Side-chain edits to a minibinder for a Corynebacterium DUF4333 protein

The target was a DUF4333 domain-containing protein from Corynebacterium, possibly a single domain of the full protein. Its site spanned strands, loops and a helical patch, mixing charged, polar and hydrophobic side chains.

Target sequence: MKQKAGLAVMILLAVIMSTTIRERMPNPQDTFARPFEYSGNTAPGFGELGDVKAKLTDSVDGNRTTETFIEIQFGFTTSKYQRPPYATLVDGKNRDINPLRPPKCGSVQTGVPVTCTVGFEVARDATDNAVLRVHPGYSDSAAPVIVHPLTLEGGTNG

Starting minibinder, 83 residues: PLVEKRIVDGFLLEFDMGISRNGIKKISVYARRPKDSRLKQIAKVELGDDGQLYYPPFNPLSENFLRAIMEVAEKHKKQLENL

In silico complex, binder last:
């Protein structure tokens, strides 16, 4: 009885301390869960970003809308996953925006460059300093992320 | 514009009212934990042509998040209609 009660208390204390420590301190899994961010357009074990072109496309009646559209065309060469990458956009208000549709890249094969197209609806007052984030997606908590600051093209380029 | 902030289950939720580029009146919902620096889009509530609010599926949102989103959207429905 007393020996079993002491063991039960020790087990309970260990569970409480483990839970409390996890909530107060960075969990080691949380540290590795933060994606490695790469600003050089290449993420080892994932792929390489090619040319990135981004432009604002307003509706004709833009004074009646609060949102605009950022269309992004980017090159991508996968080194591992033979599927289109996932993309999100960090707007000028530090909000991580989901794309309207997943990036369209066609057939993705290791080592073969493709051109991907993706679009984001963004508030008109949040288009400055936008950042494209490209990653393998899903539950890979240690997945690398390529981060690419955008320069928005406001007109036709020859 | 930002029309409301709430704390739900320890998350900061922000509700931003706007009009999509296609003219759809909407409330965008963003969330973060207090320690996070970046808000993430978790939901969008749209006002349909029939005057009804449309809620997209919320997975993996908690019941408390869904309740808060519905309450805020109904609270601001008139403002959204007149946007």
């Amino acid at each position: 009885m007393k020996q079993k009660a002491g063991l039960a208390v020790m087990i309970l204390l260990a569970v409480i301390m483990s839970t409390t420590i996890r909530e107060r301190m960075p969990n080691p899994q949380d540290t590795f869960a933060r994606p490695f961010e790469y600003s050089g357009n290449t993420a080892p074990g994932f792929g390489e970003l090619g040319d990135v072109k981004a432009k604002l496309t307003d509706s004709v009646d833009g004074n009646r809308t609060t949102e605009t559209f950022i269309e992004i065309q980017f090159g991508f060469t996968t080194s591992k996953y033979q599927r289109p990458p996932y993309a999100t956009l960090v707007d000028g208000k530090n909000r991580d925006i989901n794309p309207l549709r997943p990036p369209k890249c066609g057939s993705v094969q290791t080592g073969v460059p493709v051109t991907c197209t993706v679009g984001f609806e963004v508030a008109r007052d949040a288009t400055d300093n936008a950042v494209l984030r490209v990653h393998p997606g899903y539950s890979d908590s240690a997945a690398p992320v390529i981060v690419h600051p955008l320069t928005l093209e406001g007109g036709t380029n020859g | 514009p930002l029309v409301e902030k709430r704390i739900v289950d320890g998350f900061l939720l922000e509700f931003d009212m706007g009009i999509s580029r296609n003219g759809i009146k909407k409330i965008s919902v963003y969330a973060r934990r207090p320690k996070d620096s970046r808000l993430k889009q978790i939901a969008k509530v749209e006002l349909g042509d029939d005057g009804q609010l449309y809620y997209p599926p919320f997975n993996p949102l908690s019941e408390n998040f869904l309740r808060a989103i519905m309450e805020v959207a109904e609270k601001h429905k008139k403002q959204l209609e007149n946007l």

All structures here were predicted, and every verdict on binding was computed from them rather than measured. Each variant was compared with the template, the best design up to that point, which was initially the starting minibinder.

The first edit was R38V. The binder's Arg38, in a loop, lay against the target's Val90, Asn94 and Asp96, forming a salt bridge with Asp96 despite the like charge of target Arg133 nearby. With R38V, engagement with the target was predicted to be severely impaired. No reliable pose emerged. Valine is short and uncharged, so it probably could neither cover the same surface nor pair with an acid.

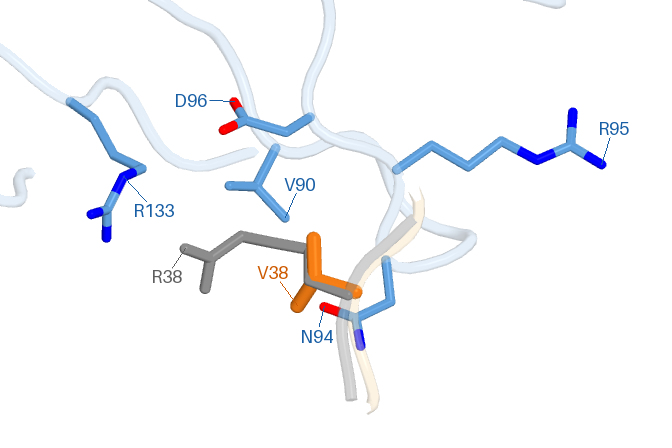
R38V laid onto the template's pose near target Val90, Asn94, Asp96 and Arg133, with the old side chain gray, the new one orange and target residues blue. Only one of the repeated predictions is pictured each time, with dashes for its possible hydrogen bonds; only those that persist from model to model count as bonds in the text.

R38Y put an aromatic ring in place of the same salt-bridging arginine. The modelled interaction lost a great deal of strength against the template, and the binder could not be placed with confidence. Tyrosine offers bulk and a hydroxyl, but these apparently could not replace a flexible, charged chain.

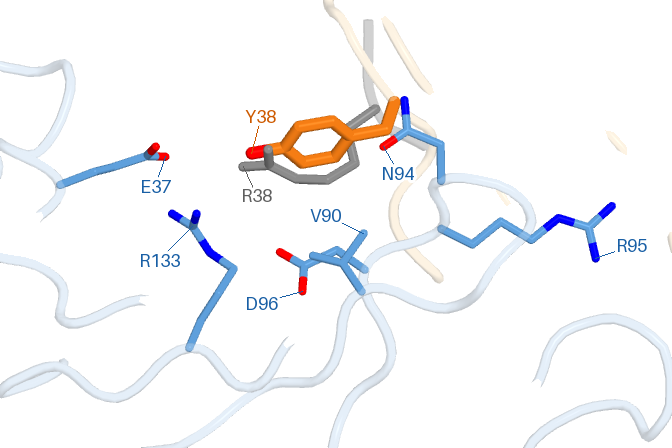
R38Y laid onto the template's pose near target Glu37, Val90, Asn94 and Asp96.

R38K kept the positive charge that Arg38 presented to target Asp96. Taken on its own, it appeared to disfavor predicted binding strongly, again leaving the pose uncertain. Charge alone therefore seemed insufficient. Arginine's flat guanidinium group reaches farther than lysine's amine and can donate hydrogen bonds in more directions.

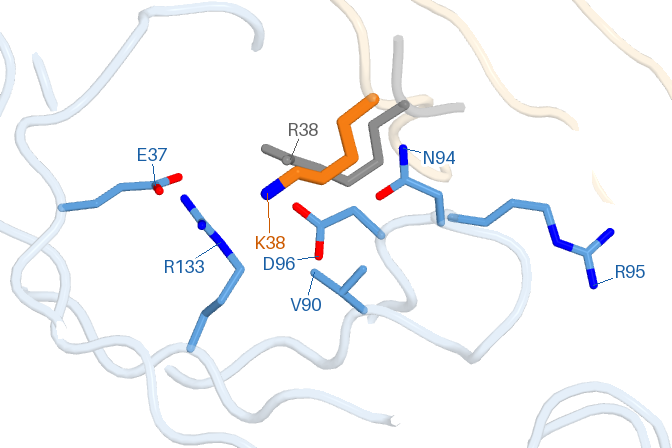
R38K with target Glu37, Val90, Asn94, Asp96 and Arg133.

Q41E altered a strand in the binder, where Gln41 made a backbone-to-backbone hydrogen bond with target Asp96 and also bonded to the backbone of Asn98. Placed in the template, it shifted predicted binding favorably. Glu41 kept those bonds and settled against Asn98 as the pose moved. Binder Arg38 gained a hydrogen bond to target Asn94 but lost its salt bridge with Asp96, while binder Tyr30 lost contact with target Ile97. The benefit may have come from this resettling as much as from the charge itself. Q41E was carried forward.

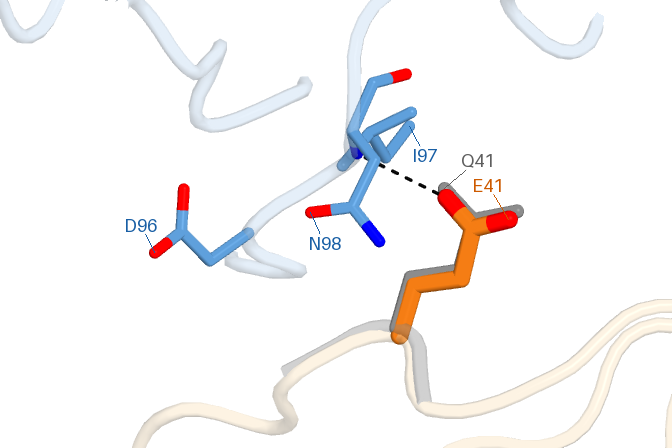
Q41E with target Asp96, Ile97 and Asn98, the old binder laid onto the new pose.

S20E lengthened a binder strand residue that only grazed target Thr65, Glu67 and Glu121. With this edit, engagement was expected to be greatly weakened, and no dependable pose was found. A larger, negative side chain beside the target's glutamates probably brought repulsion, crowding or both.

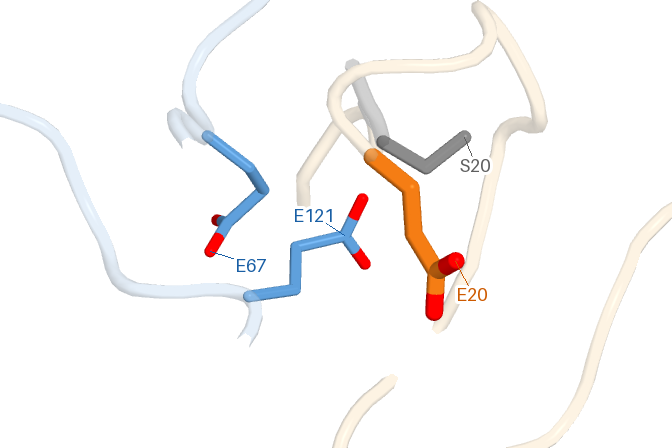
S20E laid onto the template's pose near target Glu67 and Glu121.

L39K changed a binder strand residue that paired its backbone with target Asn94 and Asp96 and rested against Arg95. The variant's computed interaction fell far below the template's, with no trustworthy placement. Lysine would have traded a hydrophobic contact for a positive charge beside Arg95, a likely source of trouble.

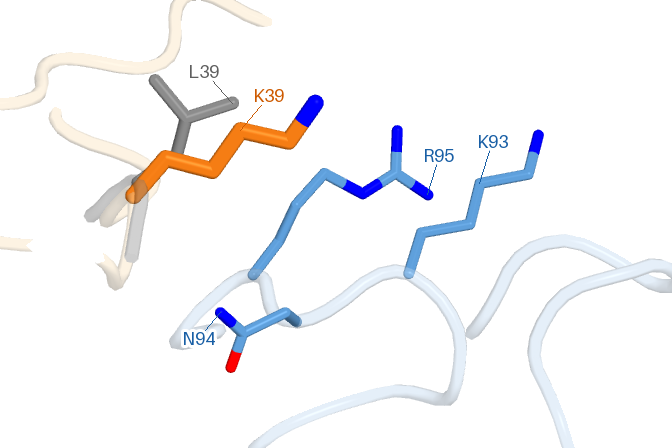
L39K laid onto the template's pose near target Lys93, Asn94 and Arg95.

L39I replaced the same leucine, next to target Arg95, with its isomer. By itself it appeared highly unfavorable to modelled binding, and the pose was unresolved. Isoleucine is similarly hydrophobic but branches nearer the backbone. Together with the lysine result, this suggested that leucine's particular shape mattered.

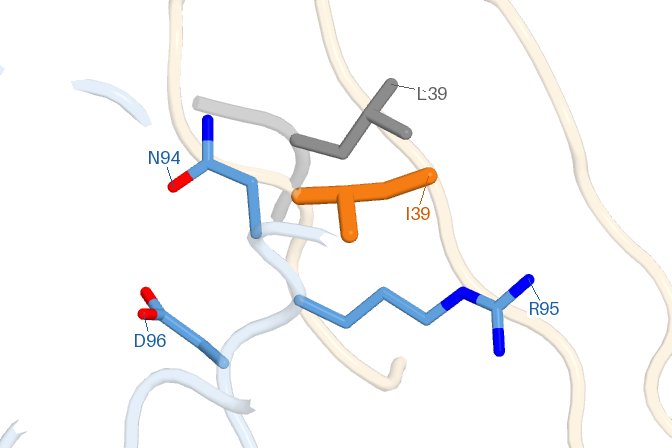
L39I with target Asn94, Arg95 and Asp96.

I19F enlarged a binder strand residue that, in the starting design, touched target Thr65 and made backbone hydrogen bonds with Thr66 and Glu67. In the template, it moved predicted binding sharply for the worse, yielding no credible pose. A rigid ring may have been hard to accommodate where the backbones ran so close.

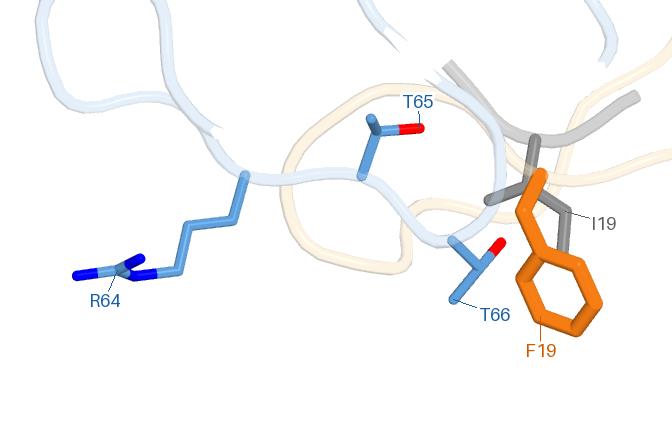
I19F with target Arg64, Thr65 and Thr66.

R38A trimmed the binder's Arg38 to a methyl group. In this template the arginine formed a salt bridge with target Glu37 and a hydrogen bond with Asn94, while still lying against Val90 and Asp96. Engagement was predicted to be badly impaired, and the binder had no convincing placement. Alanine presumably gave up both the polar bonds and most of the packing.

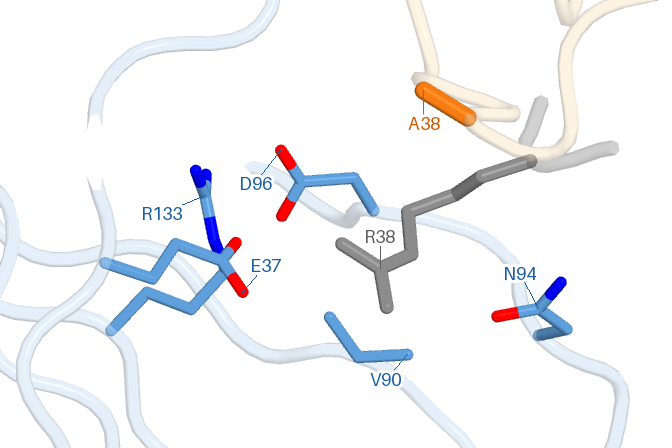
R38A laid onto the template's pose near target Glu37, Val90, Asn94 and Asp96.

R33D reversed a charge in a binder loop. Arg33 leaned on target Phe32 and hydrogen-bonded to its backbone, close to the like-charged target Arg34. The modelled interaction became much weaker than the template's, without a reliable pose. Although aspartate might have attracted Arg34, it is short and cannot donate a side-chain hydrogen bond when charged. Losing the hold on Phe32 probably outweighed any relief from repulsion.

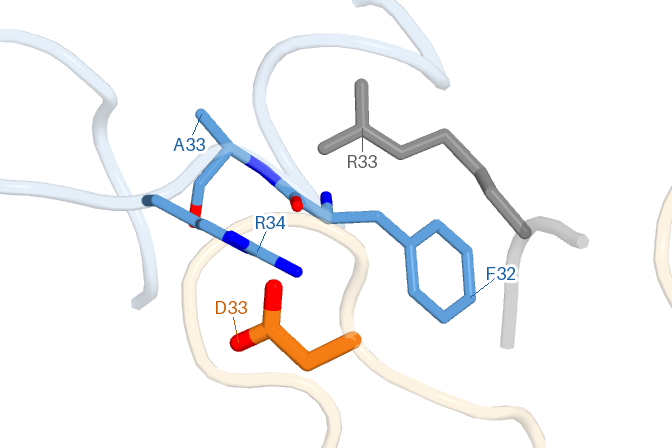
R33D laid onto the template's pose near target Phe32, Ala33 and Arg34.

R38E reversed the charge of the binder arginine that paired with target Glu37 and sat near Arg133. On its own, it appeared to work heavily against predicted binding. The binder adopted a different pose, in which Glu38 had no consistent target contact. Repulsion from target Glu37 and Asp96 may have contributed, but neutral and positive replacements had also fared poorly, pointing to the loss of arginine itself.

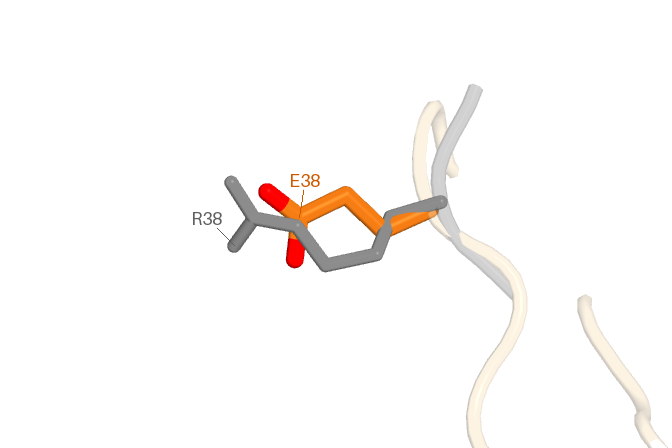
R38E, the old binder laid onto the new pose, with no target residue close enough to draw.

P56L changed a binder strand residue that made no lasting contact with the target. Added to the template, it shifted computed binding favorably. Leu56 made no lasting contact either, but the pose moved. Binder Glu41 exchanged its packing against target Asn98 for additional backbone and side-chain hydrogen bonds to it, and binder Phe58 came to rest on Asn98. The effect thus seemed indirect. Proline restricts the backbone and lacks an amide hydrogen, so replacing it may have let the strand and adjoining loop settle differently. P56L joined Q41E in the template.

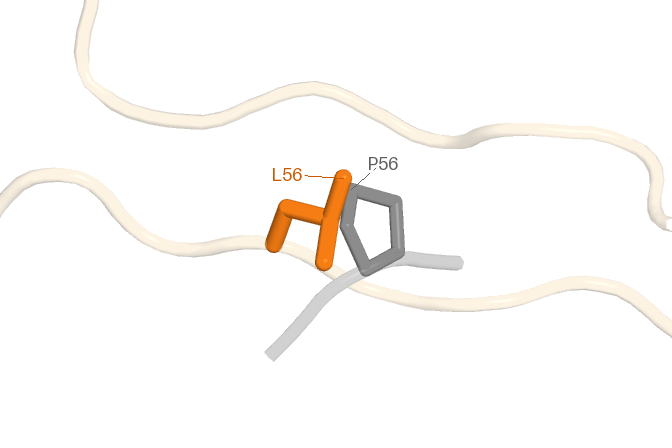
P56L, with no target residue close enough to draw.

R21A shortened a binder strand residue that now lay against target Asn63 and hydrogen-bonded through its backbone to Glu121. With R21A, engagement was expected to be impaired. Ala21 kept the backbone bond and touched target Phe69 instead of Asn63, while neighboring binder Ser20 lost a hydrogen bond to Glu121. The long side chain probably helped steady this edge of the interface.

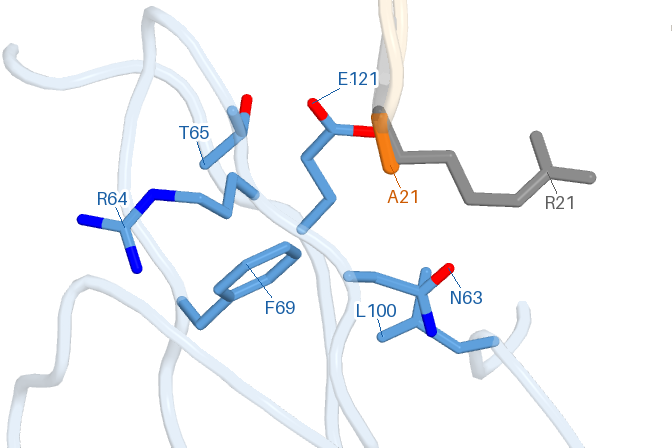
R21A with target Asn63, Phe69, Leu100 and Glu121.

Y30R replaced the binder strand tyrosine that rested against target Arg95. The variant's predicted interaction lost much of the template's strength. The pose shifted, and Arg30 found no stable partner on the target. Hydrogen bonds from binder Ser20 and Arg21 to target Glu121 disappeared, as did that from binder Asn22 to target Asn63. An aromatic ring can lie favorably against arginine, whereas another positive charge may have been pushed away.

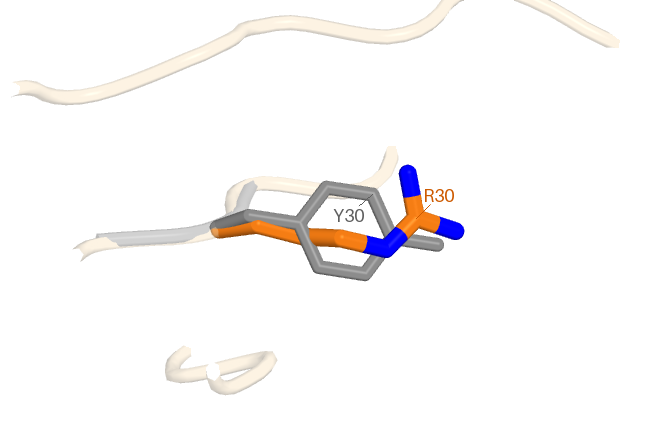
Y30R, the old binder laid onto the new pose, with no target residue close enough to draw.

D16E added a methylene group to the binder strand acid that formed a salt bridge with target Arg95. Taken alone, it appeared roughly neutral for predicted binding. Glu16 kept the salt bridge, and binder Lys35 no longer sat near the like charge of target Arg34. The flexible Arg95 could apparently meet an acid of either length. The template retained Asp16.

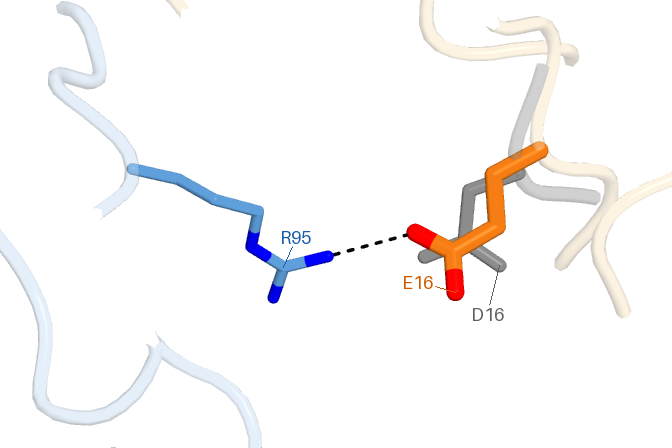
D16E with target Arg95.

Y30N exchanged the binder's ring beside target Arg95 for a small, neutral amide. In the template, it shifted modelled binding very unfavorably, and no pose could be trusted. Since asparagine adds no charge, repulsion alone could not explain both results at this position. Loss of the broad aromatic surface was the likelier common cause.

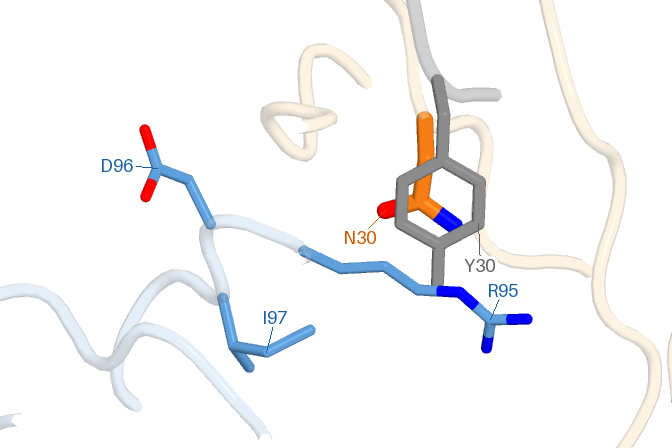
Y30N with target Arg95, Asp96 and Ile97.

N59Y enlarged a binder loop residue that touched target Thr31. With this edit, engagement was predicted to be essentially preserved. Tyr59 maintained the Thr31 contact and added a hydrogen bond to target Asn98. The contacts did not explain why that bond brought no clear gain, and the template kept Asn59.

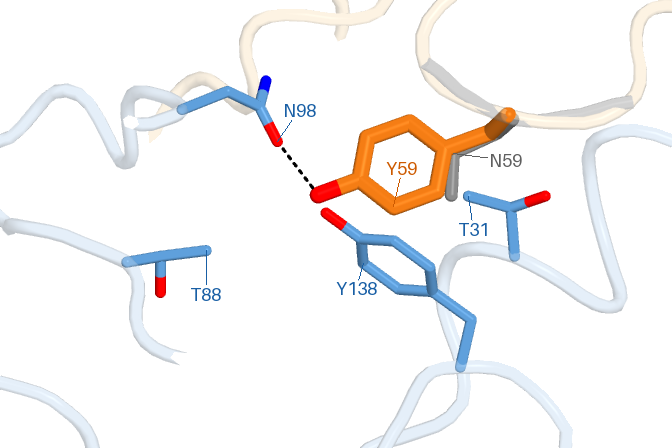
N59Y with target Thr31, Thr88, Asn98 and Tyr138.

The best design overall was Q41E+P56L, which had a confidently modelled interface and was predicted to bind far better than the starting minibinder.

Final sequence: PLVEKRIVDGFLLEFDMGISRNGIKKISVYARRPKDSRLKEIAKVELGDDGQLYYLPFNPLSENFLRAIMEVAEKHKKQLENL

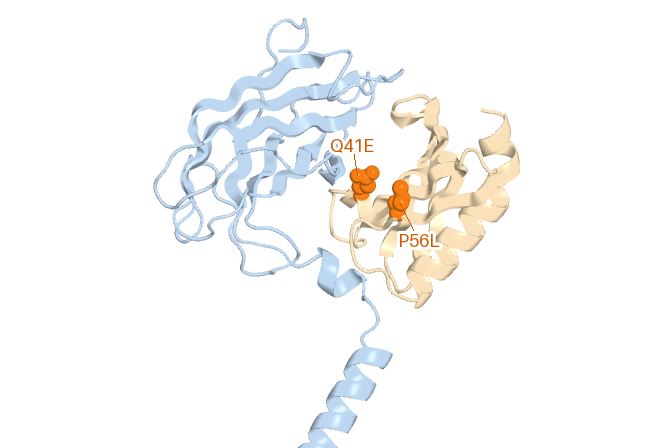
The final complex, with the target pale blue, the binder pale orange and the side chains that differ from the start as orange spheres.

For this target, the predictions favored a binder strand running along target Asn94 to Asn98, held by backbone hydrogen bonds from binder positions 39 and 41. They favored leucine at 39 over its isomer or lysine, and glutamate over glutamine at 41. Just before that strand, position 38 called for arginine, which reached target Glu37 and Asn94 while covering Val90 and Asp96. Target Arg95 was best met by Leu39, an aromatic ring at binder position 30 and an acid of either length at 16.

Elsewhere in the binder, the models preferred isoleucine to phenylalanine at 19, a small serine at 20 beside target Glu121, and long arginines at 21 and 33. Leucine was favored over proline at 56, apparently by improving how other residues met target Asn98, while 59 accepted asparagine or tyrosine. The predictions argued against replacing Arg38, removing the ring at 30, or putting an acid at 20 or 33, and they warned that even a conservative swap could be costly where the fit was close.